Nanobody designs against an Anaerolineae HEPN domain protein

A phenylalanine projecting from a helix, with more aromatic side chains beside it and charged ones around them, marked the site on this HEPN domain-containing protein from unclassified Anaerolineae. All structures and effects described here came from computational prediction, and real binding may differ.

Target sequence, possibly one domain of the protein: MINIEKHVAYWRDTATKDLQFAERLINRDQEIAYGLFFVHLSLEKAIKAHVCKQTKQIPPRIHNLLALAKLGEVGLSQEQRDYCTKMNLYNIEGRYPDMYFPQPSLEKAQEYLATAKEMITWLLNQL

Starting nanobody (VHH), numbered sequentially along the chain: QVQLQESGGGLVQAGGSLRLSCAASGNSISYDVMGWYRQAPGKEREFVAAISSDGRTVYADSVKGRFTISRDNAKNTVYLQMNSLKPEDTAVYYCASNNGGYWGQGTQVTVSS

A model of the two together, with the target as the first chain:
Amino acid sequence: MINIEKHVAYWRDTATKDLQFAERLINRDQEIAYGLFFVHLSLEKAIKAHVCKQTKQIPPRIHNLLALAKLGEVGLSQEQRDYCTKMNLYNIEGRYPDMYFPQPSLEKAQEYLATAKEMITWLLNQL
Amino acid sequence: QVQLQESGGGLVQAGGSLRLSCAASGNSISYDVMGWYRQAPGKEREFVAAISSDGRTVYADSVKGRFTISRDNAKNTVYLQMNSLKPEDTAVYYCASNNGGYWGQGTQVTVSS
Repeated sequence: MINIEKHVAYWRDTATKDLQFAERLINRDQEIAYGLFFVHLSLEKAIKAHVCKQTKQIPPRIHNLLALAKLGEVGLSQEQRDYCTKMNLYNIEGRYPDMYFPQPSLEKAQEYLATAKEMITWLLNQL
Repeated sequence: QVQLQESGGGLVQAGGSLRLSCAASGNSISYDVMGWYRQAPGKEREFVAAISSDGRTVYADSVKGRFTISRDNAKNTVYLQMNSLKPEDTAVYYCASNNGGYWGQGTQVTVSS
């Protein structure tokens, strides 16, 4: 039997740690592309916590935030959907980042980070 | 309180390989993003690679295709496999954790031409 509460906690807690790492990369290291990759990953994990809770199974290995939100039955506003669509662009593969989208300014990356903090807080409070 | 200890550095000829290890003690790193940074003499510390708790990785462009980060959570250890080494890779390599953790002491990698 899968311990759903433990798996939900795993996704919730590691989403928070990924966001902390993303903030360090963006604000301290000014590694914008890598930081935004971890912004996307933190959102993915926060939504996977909902998928795990809703389906009572380990979430599938997909990275599209909107697809995951649908599986988790997370009711996103249009603004949240637009944000997730944009953040999907920063899901770069680890070892071979073949498609970097144009790097935003540091200021824009910090805006995306702040939005992610708000959305993750909103997502995690509903668990 | 996580303590990080790097090992595996040394002198190697260009084109050679090294495997760095980062052993963590005091606490589990299984939930942490773990990373490698490096600092060459007279330069700023720069990002090399990171690995998430679920095994996803990102690499600096300068090392992509040559370096592989991995983790073994059962051993509380992170690795950096460095292949096709270049003199430009000469630096002190540091392991770091994302939870406000400590940098390791660093391990020297020297690549001779």

That phenylalanine, the target's Phe21, lay with its Phe38 against the nanobody's Val33 and Ala50. The nanobody's CDR1 and CDR3 met the target's Lys17, while CDR2 reached from Tyr34 across to Lys45. Each mutation was made in the nanobody's working design, the best so far, and compared with it.

Design 1. Val33Ile made the predicted affinity much lower. This CDR1 valine had rested against the target's Asp18, Phe21 and Phe38, and with isoleucine the nanobody could not be placed reliably. An extra carbon can help fill a hydrophobic pocket, but this one was probably full already.

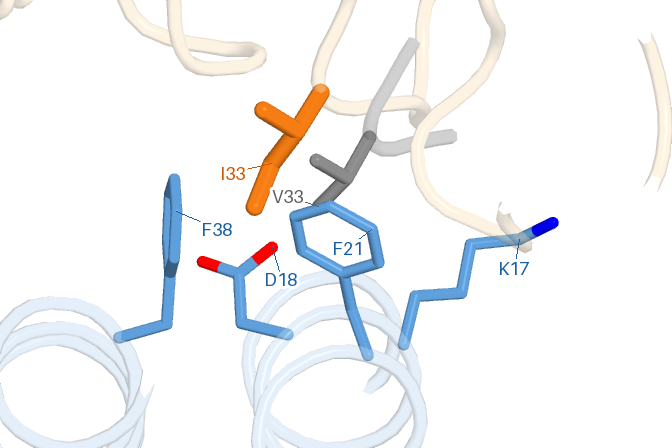
Val33Ile beside the target's Lys17, Asp18, Phe21 and Phe38, with the old side chain gray, the new one orange and target residues blue. Here and below, any dashes link polar atoms that lie close in one sampled model; a bond that most other predictions lack is treated as absent in the text.

Design 2. With Ser53Gly, in CDR2, predicted affinity was lower. The serine had hydrogen-bonded to the target's Tyr10 and Lys45 and leaned on Thr14, whereas the variant's position was uncertain. Glycine has no hydroxyl and loosens the backbone, and either could have contributed.

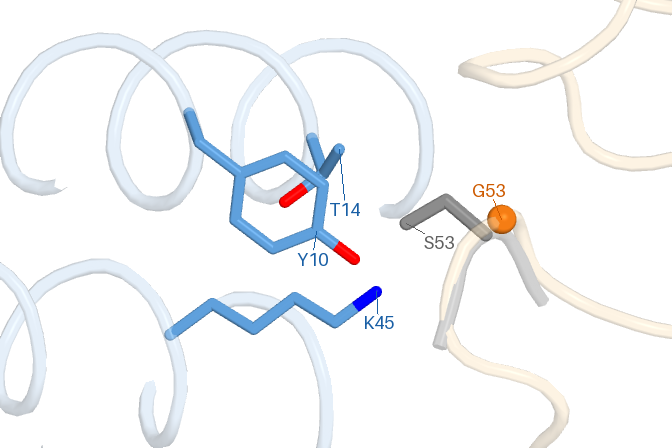
Ser53Gly with the target's Tyr10, Thr14 and Lys45.

Design 3. Ser52His gave a far lower predicted affinity. The CDR2 serine had only grazed the target's Asp18, Phe38, Leu41 and Lys45, and no dependable complex emerged with histidine. Such light contact may suggest spare room, but the gap was probably too narrow for a ring.

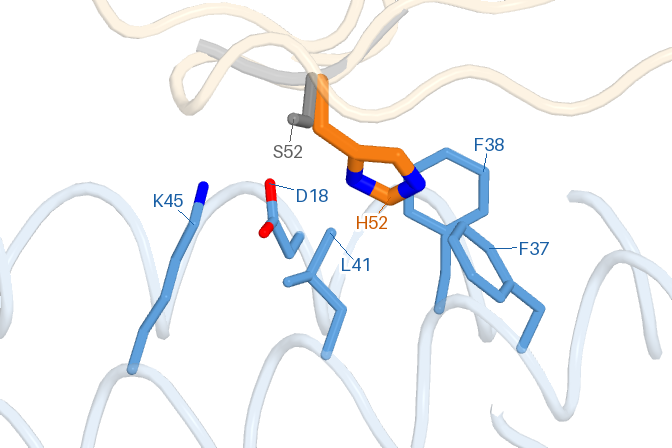
Ser52His laid onto the earlier design's pose, among the target's Asp18, Phe37, Phe38, Leu41 and Lys45.

Design 4. Asp32Trp sent predicted affinity sharply lower. This CDR1 aspartate had formed a salt bridge with the target's Lys17, and the variant found no settled orientation. Tryptophan cannot pair with a positive charge in that way, and its bulk may have added to the loss.

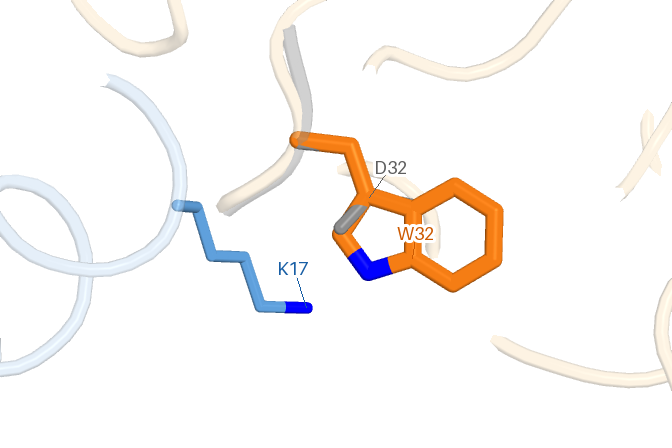
Asp32Trp laid onto the earlier design's pose, next to the target's Lys17.

Design 5. Asn98Tyr, in CDR3, lowered predicted affinity. The asparagine had hydrogen-bonded to the backbone of the target's Lys17, lain against Lys17 and Phe21, and bonded to Arg24 through its own backbone. The tyrosine variant could not be modelled with certainty, suggesting that a short amide suited this spot better than a ring, despite the aromatic neighbour.

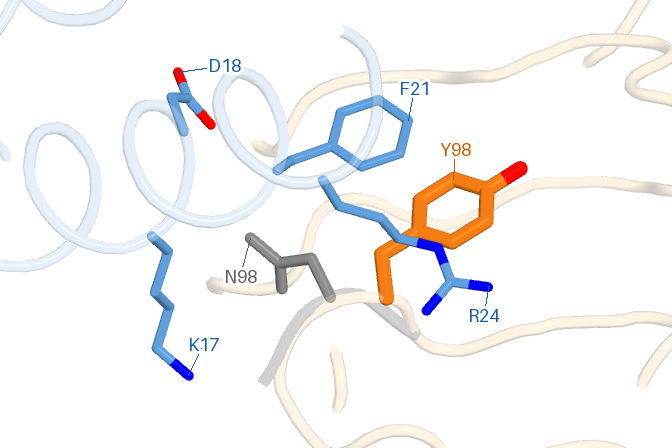
Asn98Tyr with the target's Lys17, Asp18, Phe21 and Arg24.

Design 6. Ser52Ala also came out lower in predicted affinity, with the binding mode unresolved. Alanine is smaller than serine, so crowding could hardly be the cause, and the serine's faint contacts did not explain the result. Its hydroxyl may have helped to hold CDR2 in shape.

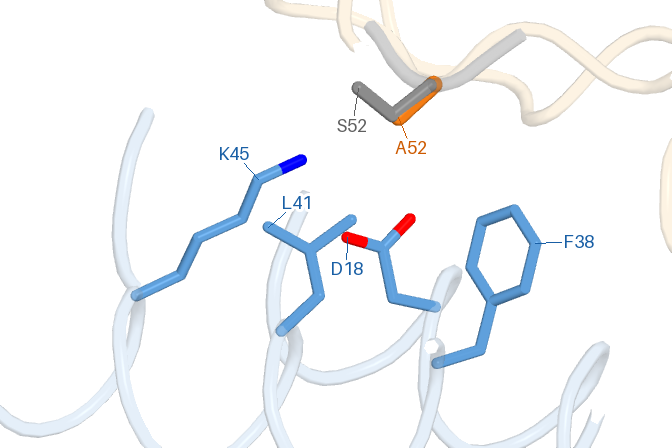
Ser52Ala with the target's Asp18, Phe38, Leu41 and Lys45.

Design 7. Arg56Lys gave a higher predicted affinity and became the working design. The CDR2 arginine had touched the target's Leu41, hydrogen-bonded to His63 and formed a salt bridge with Glu44, but sat near the like charge of Lys48. Lysine lay along Phe37, Leu41 and Glu93 instead, and the nanobody's Asn99 gained a hydrogen bond to the target's Gln20. The slimmer side chain may have fitted more easily while keeping a positive charge near the glutamates.

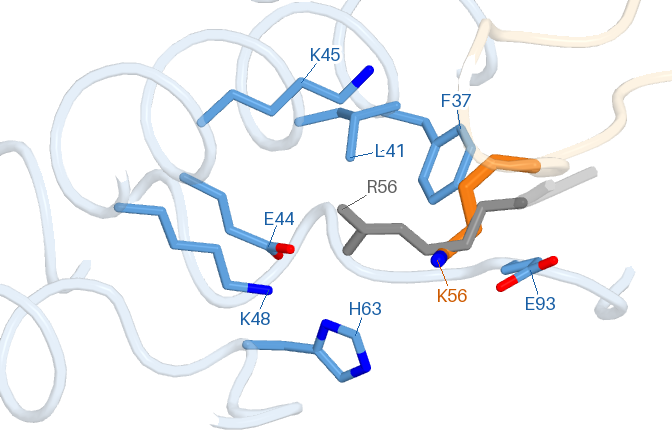
Arg56Lys with the target's Phe37, Leu41, Glu44, Lys45, Lys48, His63 and Glu93.

Design 8. After Ala50Glu, predicted affinity was much lower. In the working design this CDR2 alanine sat against the target's Phe21, and the variant had no trustworthy placement. Glutamate probably forced both bulk and an unpaired charge into the hydrophobic centre of the site.

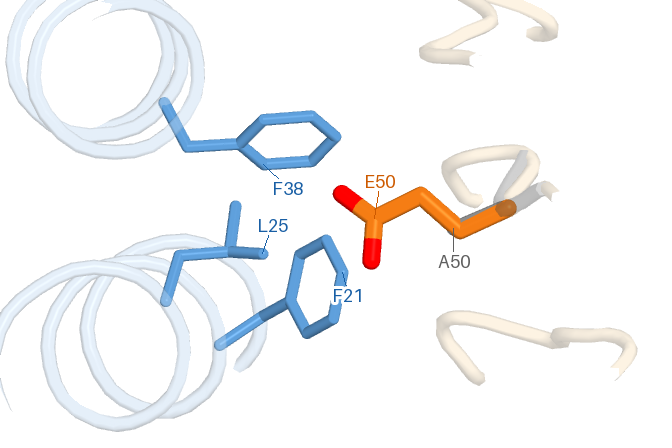
Ala50Glu laid onto the earlier design's pose, near the target's Phe21, Leu25 and Phe38.

Design 9. Ser53Gly, now alongside Lys56, left predicted affinity far lower. The serine had kept its hydrogen bonds to the target's Tyr10 and Lys45, and without it the complex was again poorly defined. The nearby lysine evidently did not make the serine dispensable.

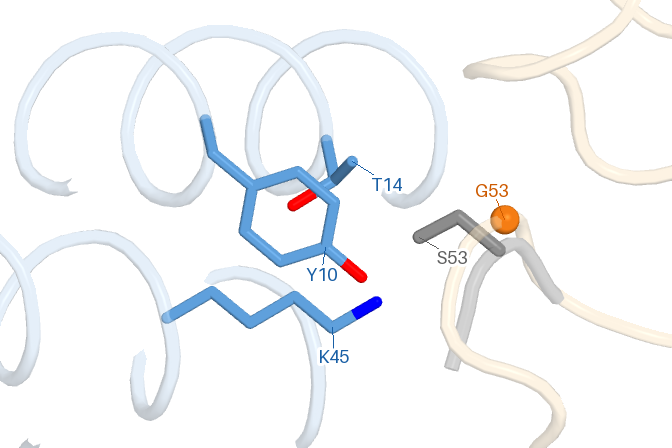
Ser53Gly in the Lys56 background, with the target's Tyr10, Thr14 and Lys45.

Design 10. Tyr31Ile led to a markedly lower predicted affinity. The CDR1 tyrosine had covered the target's Tyr10, Asp13, Thr14 and Lys17, while the isoleucine variant could not be positioned with any assurance. A broad, flat ring with a polar tip probably matched this helix face better than a short, branched hydrocarbon.

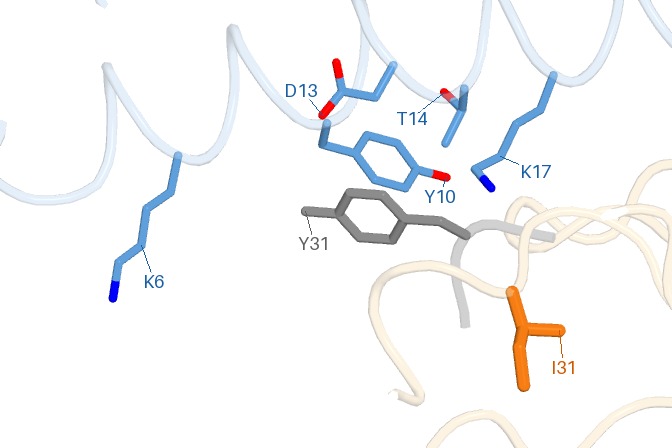
Tyr31Ile laid onto the earlier design's pose, with the target's Lys6, Tyr10, Asp13, Thr14 and Lys17.

Design 11. For Ser53Thr, predicted affinity was much lower. Threonine retained the hydroxyl that serine had offered the target's Tyr10 and Lys45, yet no clear binding mode appeared. Its methyl group may have crowded the site or turned the hydroxyl away. Together with the glycine results, this suggested a need for a hydroxyl on a very small side chain.

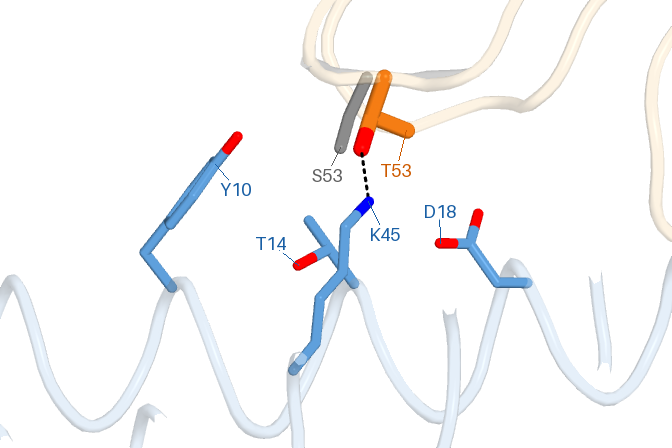
Ser53Thr with the target's Tyr10, Thr14, Asp18 and Lys45.

Design 12. Val33Ile, repeated with Lys56 present, again produced a far lower predicted affinity. The valine's fit against the target's Asp18, Phe21 and Phe38 gave way to an uncertain complex. The same result in both backgrounds strengthened the inference of a tight size limit.

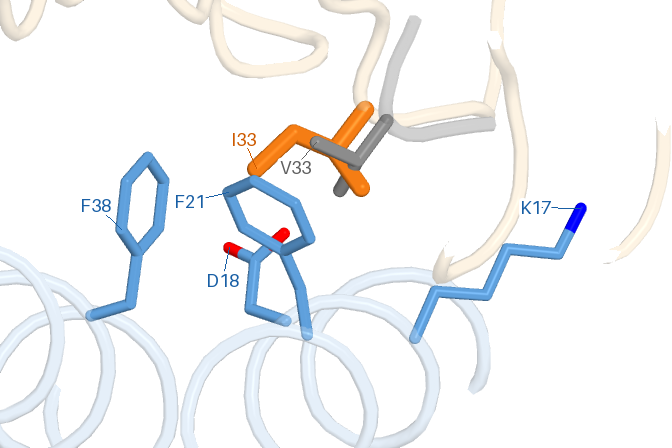
Val33Ile in the Lys56 background, with the target's Lys17, Asp18, Phe21 and Phe38.

Design 13. Asn99Asp raised predicted affinity and joined Lys56 in the working design. The CDR3 asparagine had touched the target's Lys17 and hydrogen-bonded to its backbone and to Gln20. Aspartate traded these contacts for a salt bridge with Lys17. Adding negative charge beside that lysine, with almost no change in size, was the likely benefit.

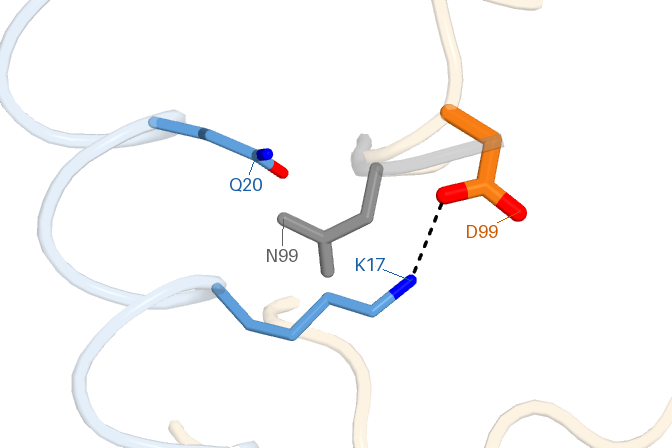
Asn99Asp with the target's Lys17 and Gln20.

Design 14. With Tyr59Ser, predicted affinity was higher, and the mutation was carried forward with Lys56 and Asp99. Both tyrosine and serine at this CDR2 position hydrogen-bonded to the target's Tyr34 through their backbone. The contact was therefore unchanged and did not account for the gain, which may have come indirectly from the loop's conformation.

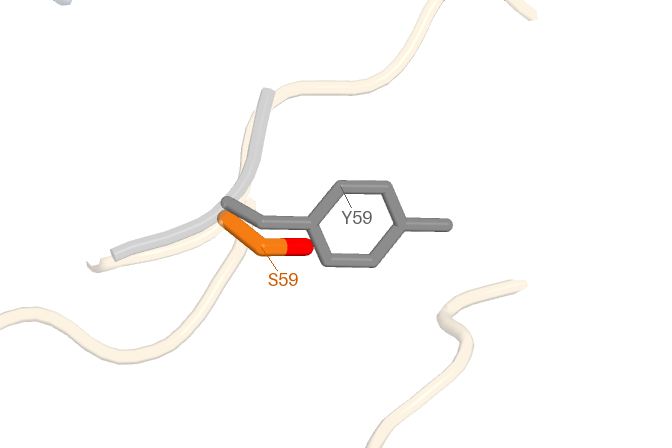
Tyr59Ser, with no target residue close enough to be drawn.

Design 15. Asn98Glu drove predicted affinity far lower. The asparagine had by then been lying against the target's Lys17 and Phe21 and hydrogen-bonding to Gln20. Glutamate kept only Phe21, adding a salt bridge and a backbone hydrogen bond to Arg24. Elsewhere, the nanobody's Tyr31 and Ser52 gained contact with the target's Lys17 and Phe38 respectively, but framework Tyr37 lost the target's Asp29 and framework Phe47 lost its Glu31. The longer side chain may have shifted the nanobody, costing more than the salt bridge returned.

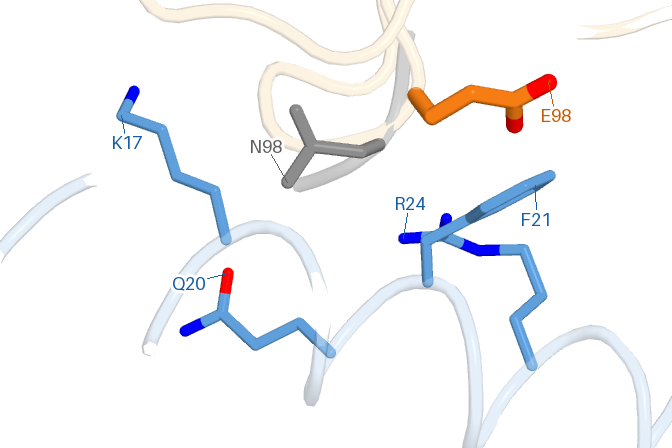
Asn98Glu with the target's Lys17, Gln20, Phe21 and Arg24.

Design 16. Asp54Glu left predicted affinity about the same and was not kept. Either acid at this CDR2 position formed a salt bridge with the target's Lys45, so the extra length was apparently tolerated as long as the charge remained.

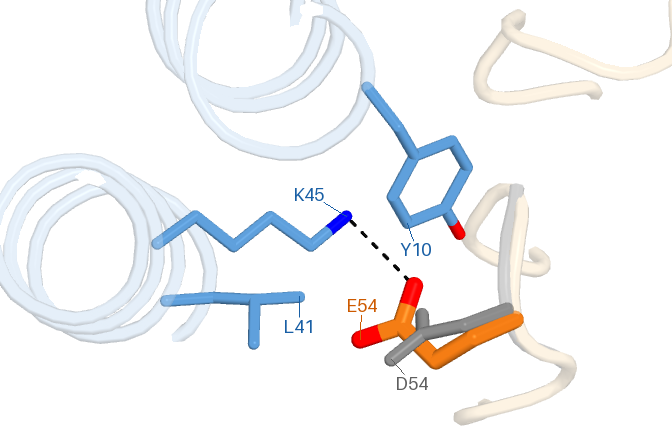
Asp54Glu with the target's Tyr10, Leu41 and Lys45.

The best overall was design 14, carrying Arg56Lys/Tyr59Ser/Asn99Asp, with a confidently modelled interface and a far higher predicted affinity than the start.

Final sequence: QVQLQESGGGLVQAGGSLRLSCAASGNSISYDVMGWYRQAPGKEREFVAAISSDGKTVSADSVKGRFTISRDNAKNTVYLQMNSLKPEDTAVYYCASNDGGYWGQGTQVTVSS

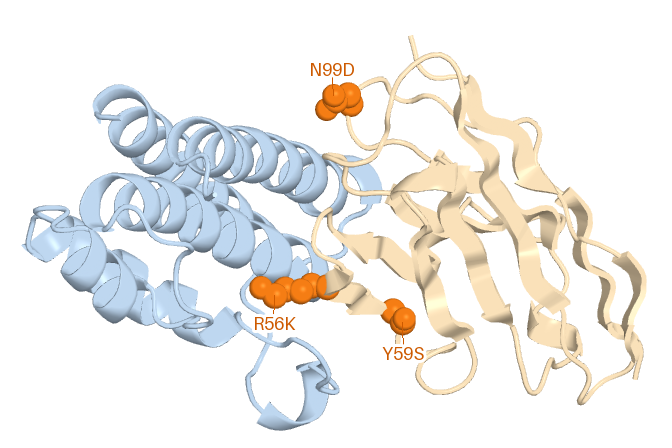
The whole final complex, with the target pale blue, the nanobody pale orange and the side chains that differ from the start as orange spheres.

Some contacts shifted between models. In the final complex, the nanobody's Lys56 formed a salt bridge with the target's Glu44 and lay near its Lys48, as the arginine had, while the Asp99 salt bridge was no longer seen. The reasons offered for those gains therefore remained tentative.

Overall, the predictions favored small, nonpolar side chains against the target's Phe21 and Phe38, supplied by the nanobody's Val33 and Ala50. Its Phe47 and Val58 extended that patch to the target's Tyr34, and its Tyr37 bonded to the target's Asp29, though none of these was varied. Around this core, the preferred nanobody residues were tyrosine at 31, serine at 52, 53 and 59, lysine at 56 and asparagine at 98. Acids were favored at 32 and 99 near the target's Lys17, and either acid served at 54 opposite its Lys45. The changes to avoid were added bulk or charge in the core, replacement of Ser52 or Ser53 even by close relatives, loss of the ring at 31 or the acid at 32, and longer side chains at 98.